The target was a gamma-butyrobetaine hydroxylase-like N-terminal domain-containing protein from Burkholderiaceae.

Target sequence: MNVPERIDLDSRAHTLTLHWPGARLQCISHAALRGACPCAGCRRIRLAAGLVQAPEDVAVVDIHSMAYGVQLIFSDGHAQGIYPWPFLEALGTVAA

Starting antibody Fv, with each chain numbered sequentially: VH: QVQLQQSGADLVRPGASVKLSCTASGFDRFYNLIHWVKQRPEQGLEWIGRIDMNTGDTKYAPKFQDKATLTADTSSNTAYLQLSSLTSEDTAVYYCGRGRLISSWGQGTTLTVSS VL: DIVMTQSQKLMSTSVGDRVSITCKASQIVSNYLAWYQQKPGQSPKPLIYLASNRQTGVPDRFTGSGSGTDFTLTINNVQSDDLADYFCLQHYESPLTFGAGTKLELK

Modelled complex:
Amino acid sequence: MNVPERIDLDSRAHTLTLHWPGARLQCISHAALRGACPCAGCRRIRLAAGLVQAPEDVAVVDIHSMAYGVQLIFSDGHAQGIYPWPFLEALGTVAA
Amino acid sequence: QVQLQQSGADLVRPGASVKLSCTASGFDRFYNLIHWVKQRPEQGLEWIGRIDMNTGDTKYAPKFQDKATLTADTSSNTAYLQLSSLTSEDTAVYYCGRGRLISSWGQGTTLTVSS
Amino acid sequence: DIVMTQSQKLMSTSVGDRVSITCKASQIVSNYLAWYQQKPGQSPKPLIYLASNRQTGVPDRFTGSGSGTDFTLTINNVQSDDLADYFCLQHYESPLTFGAGTKLELK
């Protein structure tokens, strides 16, 4: 399992940049992260409606790391999502 | 959960310098803002500044720019607050806090500056 | 610097009451407002983040409201364990600034 060596939070650009081993960069918009939230509630919304609507100007305001991934805290107050490292890596680079 | 362990209480003389430590446990080293906060009796809480543990980037409240120096040792997940030219005004409890929201707090370090 | 004003320094209450603690910012801080509880000899305990969201483990009798400049922490059905100091913090811009605190005590 790859684990990022560094994570950069850009509040102005609303991007999260993951620095993977081997100098590989991955850039994901905060809106894309919010729409991809893997929590049980967001999974239920996708099963029912097909997608999770991210607020247009949503931002990641904090990050809590753990062994298998990160918890992301969003400006809309949503914090239920734990993003495992393989899940993040599989998202690829996603612009807003 | 991230836990923050601070160094023990310290008694120092005026004019000296001191270096207080704050060690984070867990896997939070990838993105890790550590804030420092001063609390004096009857004075409330004052933000000193913060350091990004990954980049070493610092930001200080203007009031503390000439008093405080924030450093970090990423190999030990430890942030440091150095206070210089100590006076009785520096007698306080000093807290470290983690994250942009300051969602985790250390237990505090009591610093006493006494002649 | 953004000044955070808690106009009530001391509030006397009884168990079972509803109390509201206010915090006013000198400038707009959007929803970047947090509330902390502090008991003597202890570090601050996070209660509310982003104006209205309870931190994990905080009882639902604590609610945060407001945005922009005017914020309120409401404690419903006050318990003896709720007697403490309460501080607001803005983290909209540097330097981060705290309110002076409101002490909640028994009548």

All structures and outcomes described here were computed, and none was tested experimentally.

Variant 1 combined heavy D28G and light L50F. In the parent, initially the starting design, heavy D28 hydrogen-bonded to target S65 and light L50 lay against target S75. The predicted effect on binding was a large loss. The variant could not be placed reliably on the target. Glycine may have loosened the heavy-chain loop, or phenylalanine may have crowded target S75.

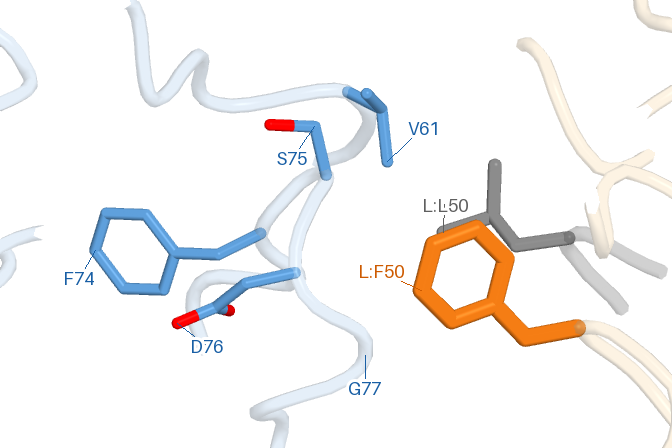
Light L50F near target V61, S75 and G77, with the old side chain gray, the new one orange and target residues blue. Here and below, any dashes link polar atoms that lie close in one sampled model; the text follows the consensus of the predictions, so the two can differ.

Variant 2 combined heavy F30V and light H91I. Heavy F30 rested against target P4, E5, I7 and W85, while light H91 had no consistent contact. In the model, the pair appeared to leave the binder better at binding, and the variant became the parent. Heavy V30 touched target I7 and formed a backbone-to-backbone hydrogen bond with it, although heavy R100 lost contact with target V61. A smaller side chain may have let the backbones approach, but a contribution from light I91, still without a regular contact, could not be excluded.

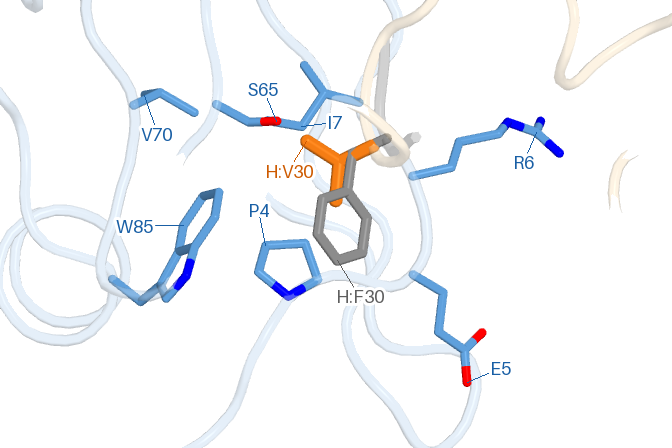
Heavy F30V near target P4, E5, I7 and W85.

Variant 3 carried heavy V30P, replacing the valine that held target I7 through both side chain and backbone. The replacement was predicted to leave binding about as it was, and valine was retained. Proline kept the backbone bond and touched target P4, R6, I7 and W85. Since proline has no amide hydrogen, its carbonyl presumably accepted that bond, and either compact nonpolar residue seemed to suit the site.

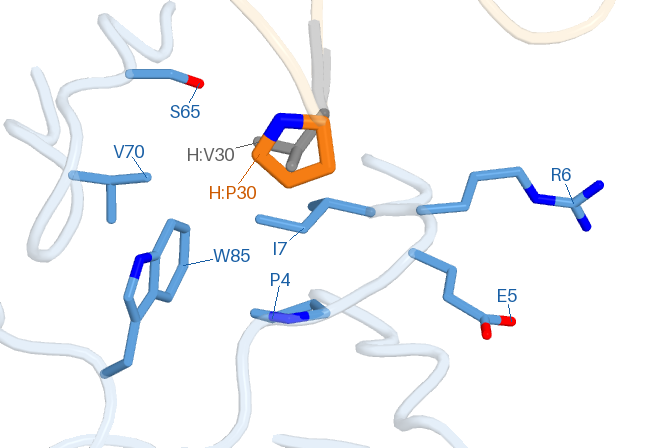
Heavy V30P near target P4, R6, I7 and W85.

Variant 4 combined heavy S103R and light Y32L. Heavy S103 hydrogen-bonded to target H64, and light Y32 lay against target V61. The model flagged a possible large loss of affinity. Heavy R103 met target I73 instead of H64, and light L32 made no lasting contact. Light Y49 lost its bond to target G77 and light L50 left target S75. New contacts, including backbone bonds from heavy R29 to target I7 and from light N53 to target G77, apparently did not compensate for this disturbance.

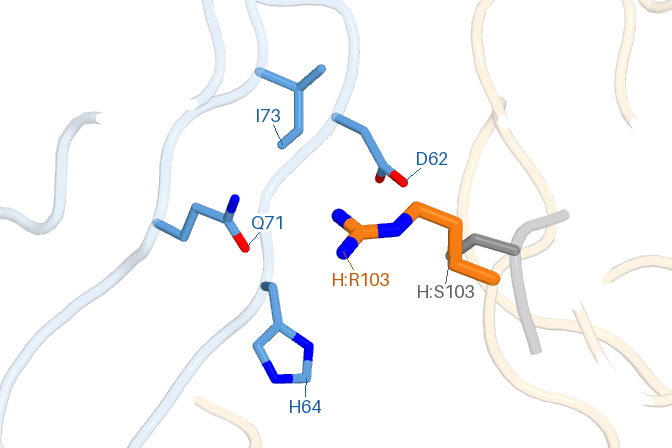
Heavy S103R near target D62, H64 and I73.

Variant 5 combined heavy R98Y and heavy L101F. Heavy R98 formed a salt bridge with target D62, bonded to the backbone of target I63 and touched target H64. Heavy L101 sat against target V61, D62 and I73, with its backbone bonded to D62. Relative to the parent, predicted binding deteriorated sharply. No dependable bound arrangement emerged. The lost positive charge, the bulk of two aromatic rings, or both could have been responsible.

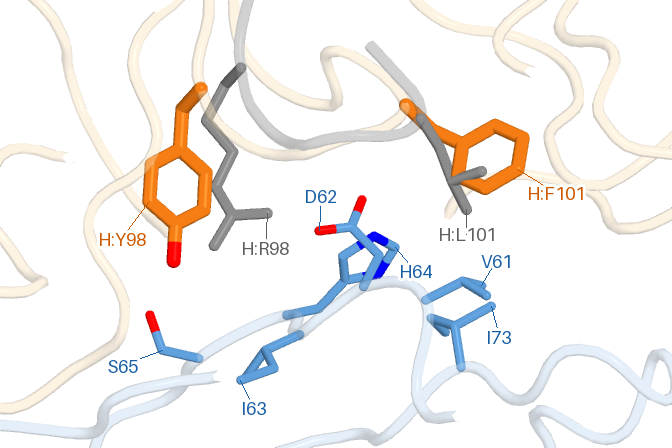
Heavy R98Y and L101F near target V61, D62, H64 and I73.

Variant 6 carried heavy N32L, at a position with no regular target contact. According to the model, the replacement likely enhanced binding, and it was carried forward. Leucine did not engage the target either, so contacts did not explain the gain. It may have steadied the loop bearing heavy residues 30 and 31.

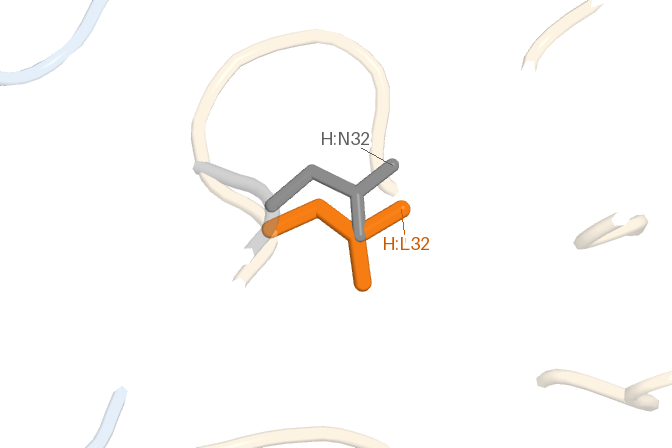
Heavy N32L, with no target residue near enough to be drawn.

Variant 7 combined heavy G99P and light N53D. Heavy G99 only grazed target D62, as light N53 did target G77. The prediction for this pair was a large loss of binding. The model gave no trustworthy placement. Proline could have distorted the third heavy-chain loop, while the new aspartate could have been repelled by nearby target D76.

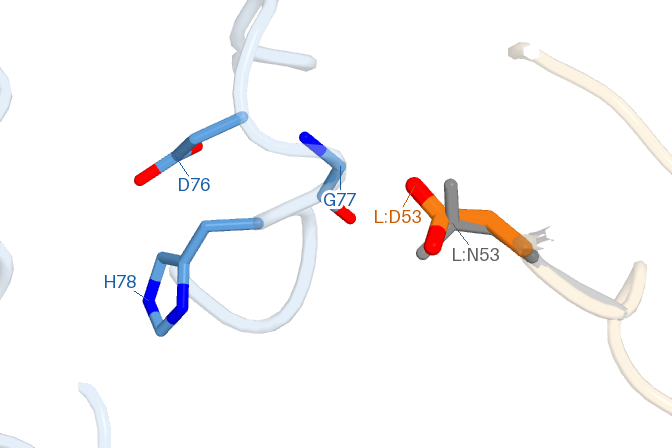
Light N53D near target D76, G77 and H78, with the variant superimposed on the parent's pose.

Variant 8 combined heavy D28N and heavy R29S. The backbone of heavy D28 bonded to target S65, and heavy R29 brushed target E5 and S65. In the model, the binder appeared no better or worse at binding, and the parent was kept. Heavy N28 had no persistent contact, but heavy S29 hydrogen-bonded to target S65. One bond may simply have substituted for another, and neither original charge seemed essential.

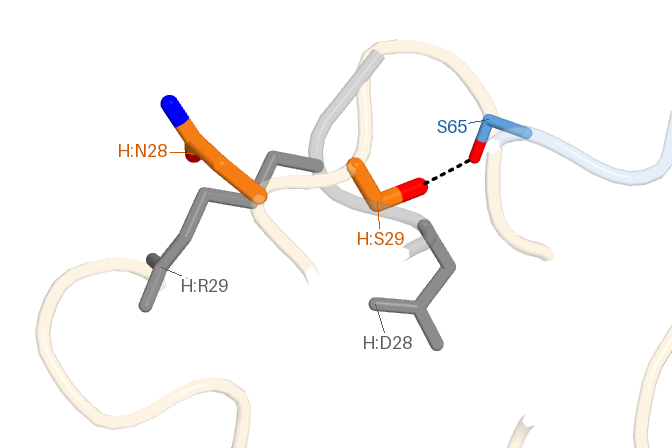
Heavy D28N and R29S near target S65, with the parent superimposed on the variant's pose.

Variant 9 combined heavy D28S and heavy I102M. Heavy D28 again started with its backbone bond to target S65, whereas heavy I102 had no consistent partner. The pair was predicted to strengthen binding, and this variant became the parent. Heavy S28 only skimmed target S65 and heavy M102 gained no regular contact, so the contacts left the improvement unexplained. The result did suggest that the loss in variant 1 had not arisen merely from removing the aspartate.

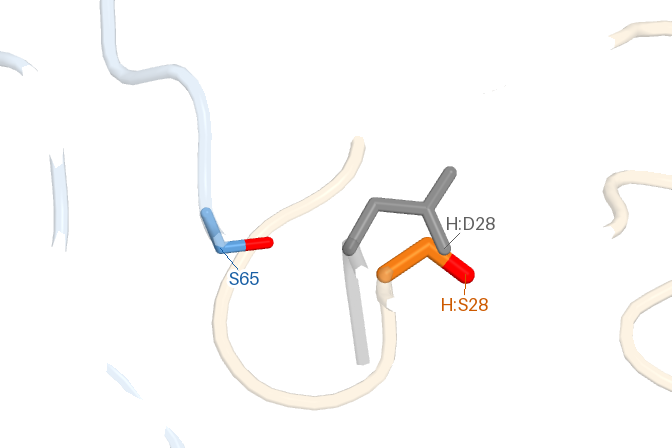
Heavy D28S near target S65.

Variant 10 combined light Y32V and light L50V. Both original residues touched target V61, and light L50 also reached target S75. The prediction pointed to a possible steep drop in affinity. Neither valine held target V61, although light V50 kept S75. Heavy L101 also left target V61 and heavy F27 left target M66 and A67, while heavy R100 gained a bond to the V61 backbone. The valines were probably too short to maintain the nonpolar cluster around target V61.

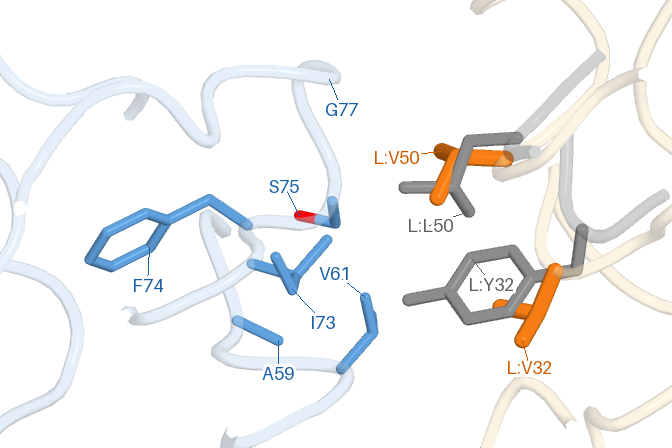
Light Y32V and L50V near target V61, I73 and S75.

Variant 11 combined heavy F27Y and heavy Y31E. Heavy F27 covered target S65, M66 and A67, and heavy Y31 lay against target L9 and I63. Computed binding fell far below that of the parent. Heavy Y27 touched target V3, S65, M66 and W85, and heavy E31 bonded to the backbone of target L9. Heavy V30 lost target R6 and its backbone bond to target I7, despite new bonds from heavy R98 and R100 elsewhere. A carboxylate was probably a poor cover for two aliphatic side chains, though the tyrosine could also have shifted the loop.

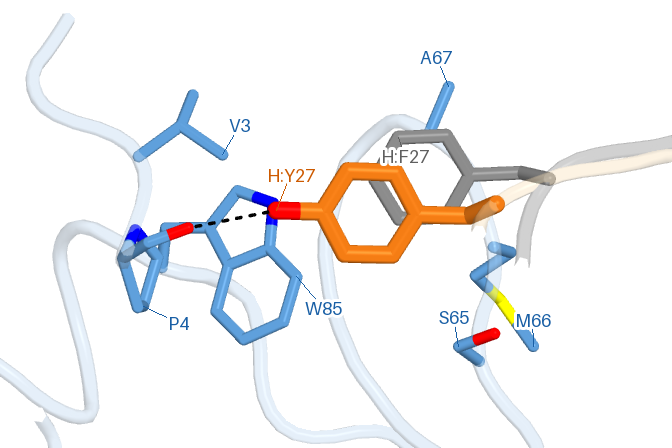
Heavy F27Y near target V3, S65, M66, A67 and W85.

Variant 12 combined heavy R98I and heavy G99T. In this parent, heavy R98 leaned on target H64 and heavy G99 lay at the fringe of target D62. By the model's account, the pair likely diminished binding greatly. The binding geometry was left unresolved. Two adjacent beta-branched residues may have restricted the loop, and, as in variant 5, a positive charge near target D62 had been removed.

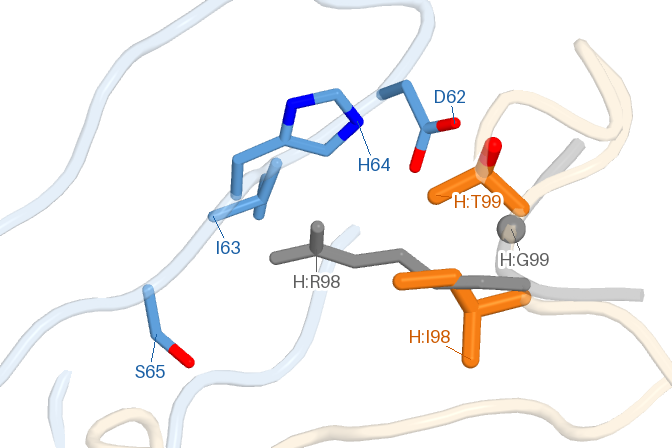
Heavy R98I and G99T near target D62, I63 and H64, with the variant superimposed on the parent's pose.

Variant 13 combined light N31F and light I91T. Light N31 hydrogen-bonded to the backbone of target S75, and light I91 made glancing contact with target V61. The modelled result was a large loss of binding. Neither new residue held the target. Heavy F27 lost target M66 and A67 and heavy L101 lost target V61, while heavy R100 gained target S11 and further contact with target D62. The phenyl ring could not reproduce the asparagine's bond, and threonine may have weakened the nonpolar surroundings of target V61.

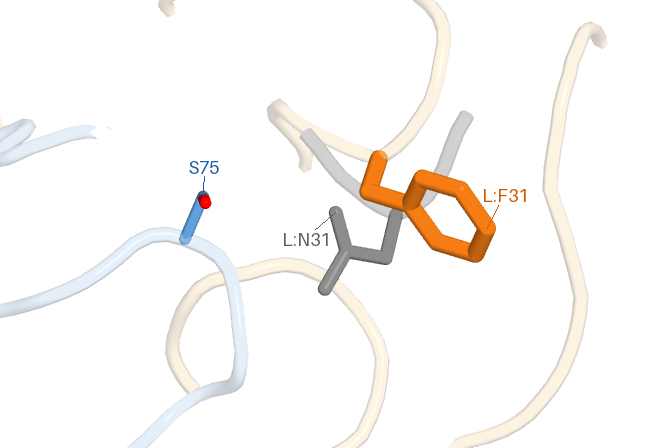
Light N31F near target S75.

Variant 14 combined heavy L101E and heavy S103K. Heavy L101 contacted target V61, D62 and I73 and bonded to D62 through its backbone, while heavy S103 bonded to target H64. In the model, the pair appeared to leave the binder far worse at binding. Glutamate kept only target V61, and lysine touched target H64 without the hydrogen bond. An acid probably fitted badly in a nonpolar site beside target D62, and lysine, like arginine earlier, may have been too long for position 103.

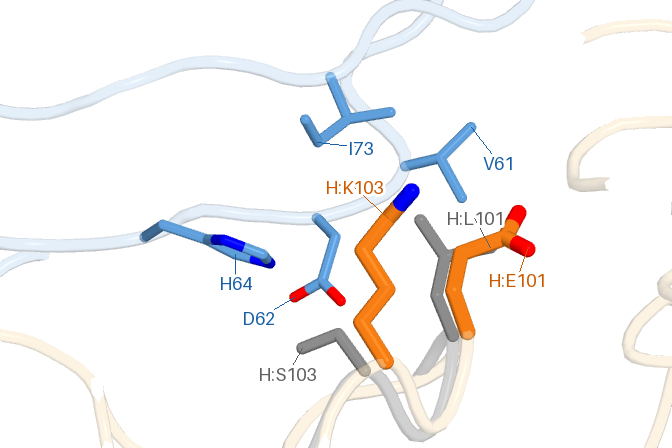
Heavy L101E and S103K near target V61, D62, H64 and I73.

Variant 15 carried heavy G99P alone, replacing the glycine that marginally contacted target D62. The replacement was predicted to weaken binding severely. Again no credible complex was obtained. Proline was thus sufficient for a loss like that of variant 7, leaving the effect of light N53D unknown. Together with variant 12, this suggested that the loop needed glycine's small size or backbone freedom.

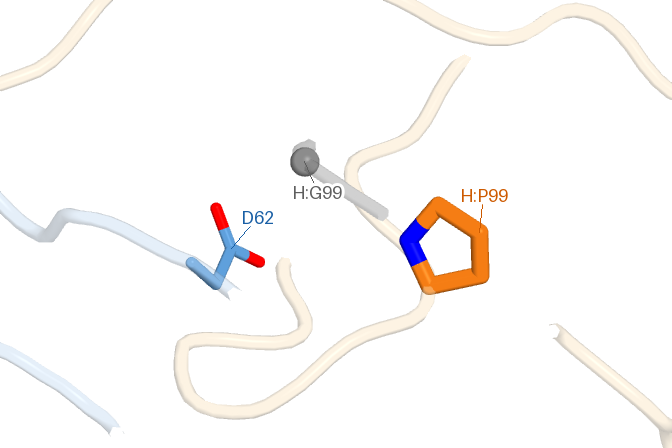
Heavy G99P near target D62, with the variant superimposed on the parent's pose.

The best design was variant 9, which carried heavy D28S, F30V, N32L and I102M and light H91I. It was predicted to bind far better than the starting design, and its interface was modelled with confidence.

Final sequence: VH: QVQLQQSGADLVRPGASVKLSCTASGFSRVYLLIHWVKQRPEQGLEWIGRIDMNTGDTKYAPKFQDKATLTADTSSNTAYLQLSSLTSEDTAVYYCGRGRLMSSWGQGTTLTVSS VL: DIVMTQSQKLMSTSVGDRVSITCKASQIVSNYLAWYQQKPGQSPKPLIYLASNRQTGVPDRFTGSGSGTDFTLTINNVQSDDLADYFCLQIYESPLTFGAGTKLELK

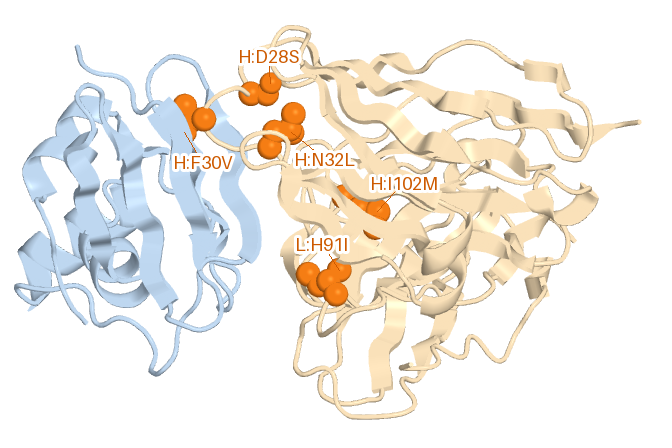
The final complex, with the target pale blue, the binder pale orange and side chains differing from the start as orange spheres.

Overall, the predictions favored nonpolar cover of target V61 and I73 by heavy L101 and light Y32, Y49 and L50. Along target D62 to H64, they favored arginine at heavy 98, glycine at 99, backbone bonds from 100 and 101, and a small hydrogen-bonding residue at 103. In the first heavy-chain loop, they favored phenylalanine at 27 against target S65 to A67, tyrosine at 31 against target L9 and I63, and valine or proline at 30 with a backbone bond to target I7. Light N31 and Y49 supplied bonds to the backbone of target S75 and G77. Leucine was preferred to asparagine at heavy 32, and heavy 28 and 29 needed no charge.

The clearest replacement to avoid was proline at heavy 99. Acids at heavy 31 or 101, long basic residues at heavy 103, loss of heavy R98 or light N31, shorter residues at light 32, and phenylalanine or valine at light 50 also accompanied large predicted losses, although each was tested only as part of a pair.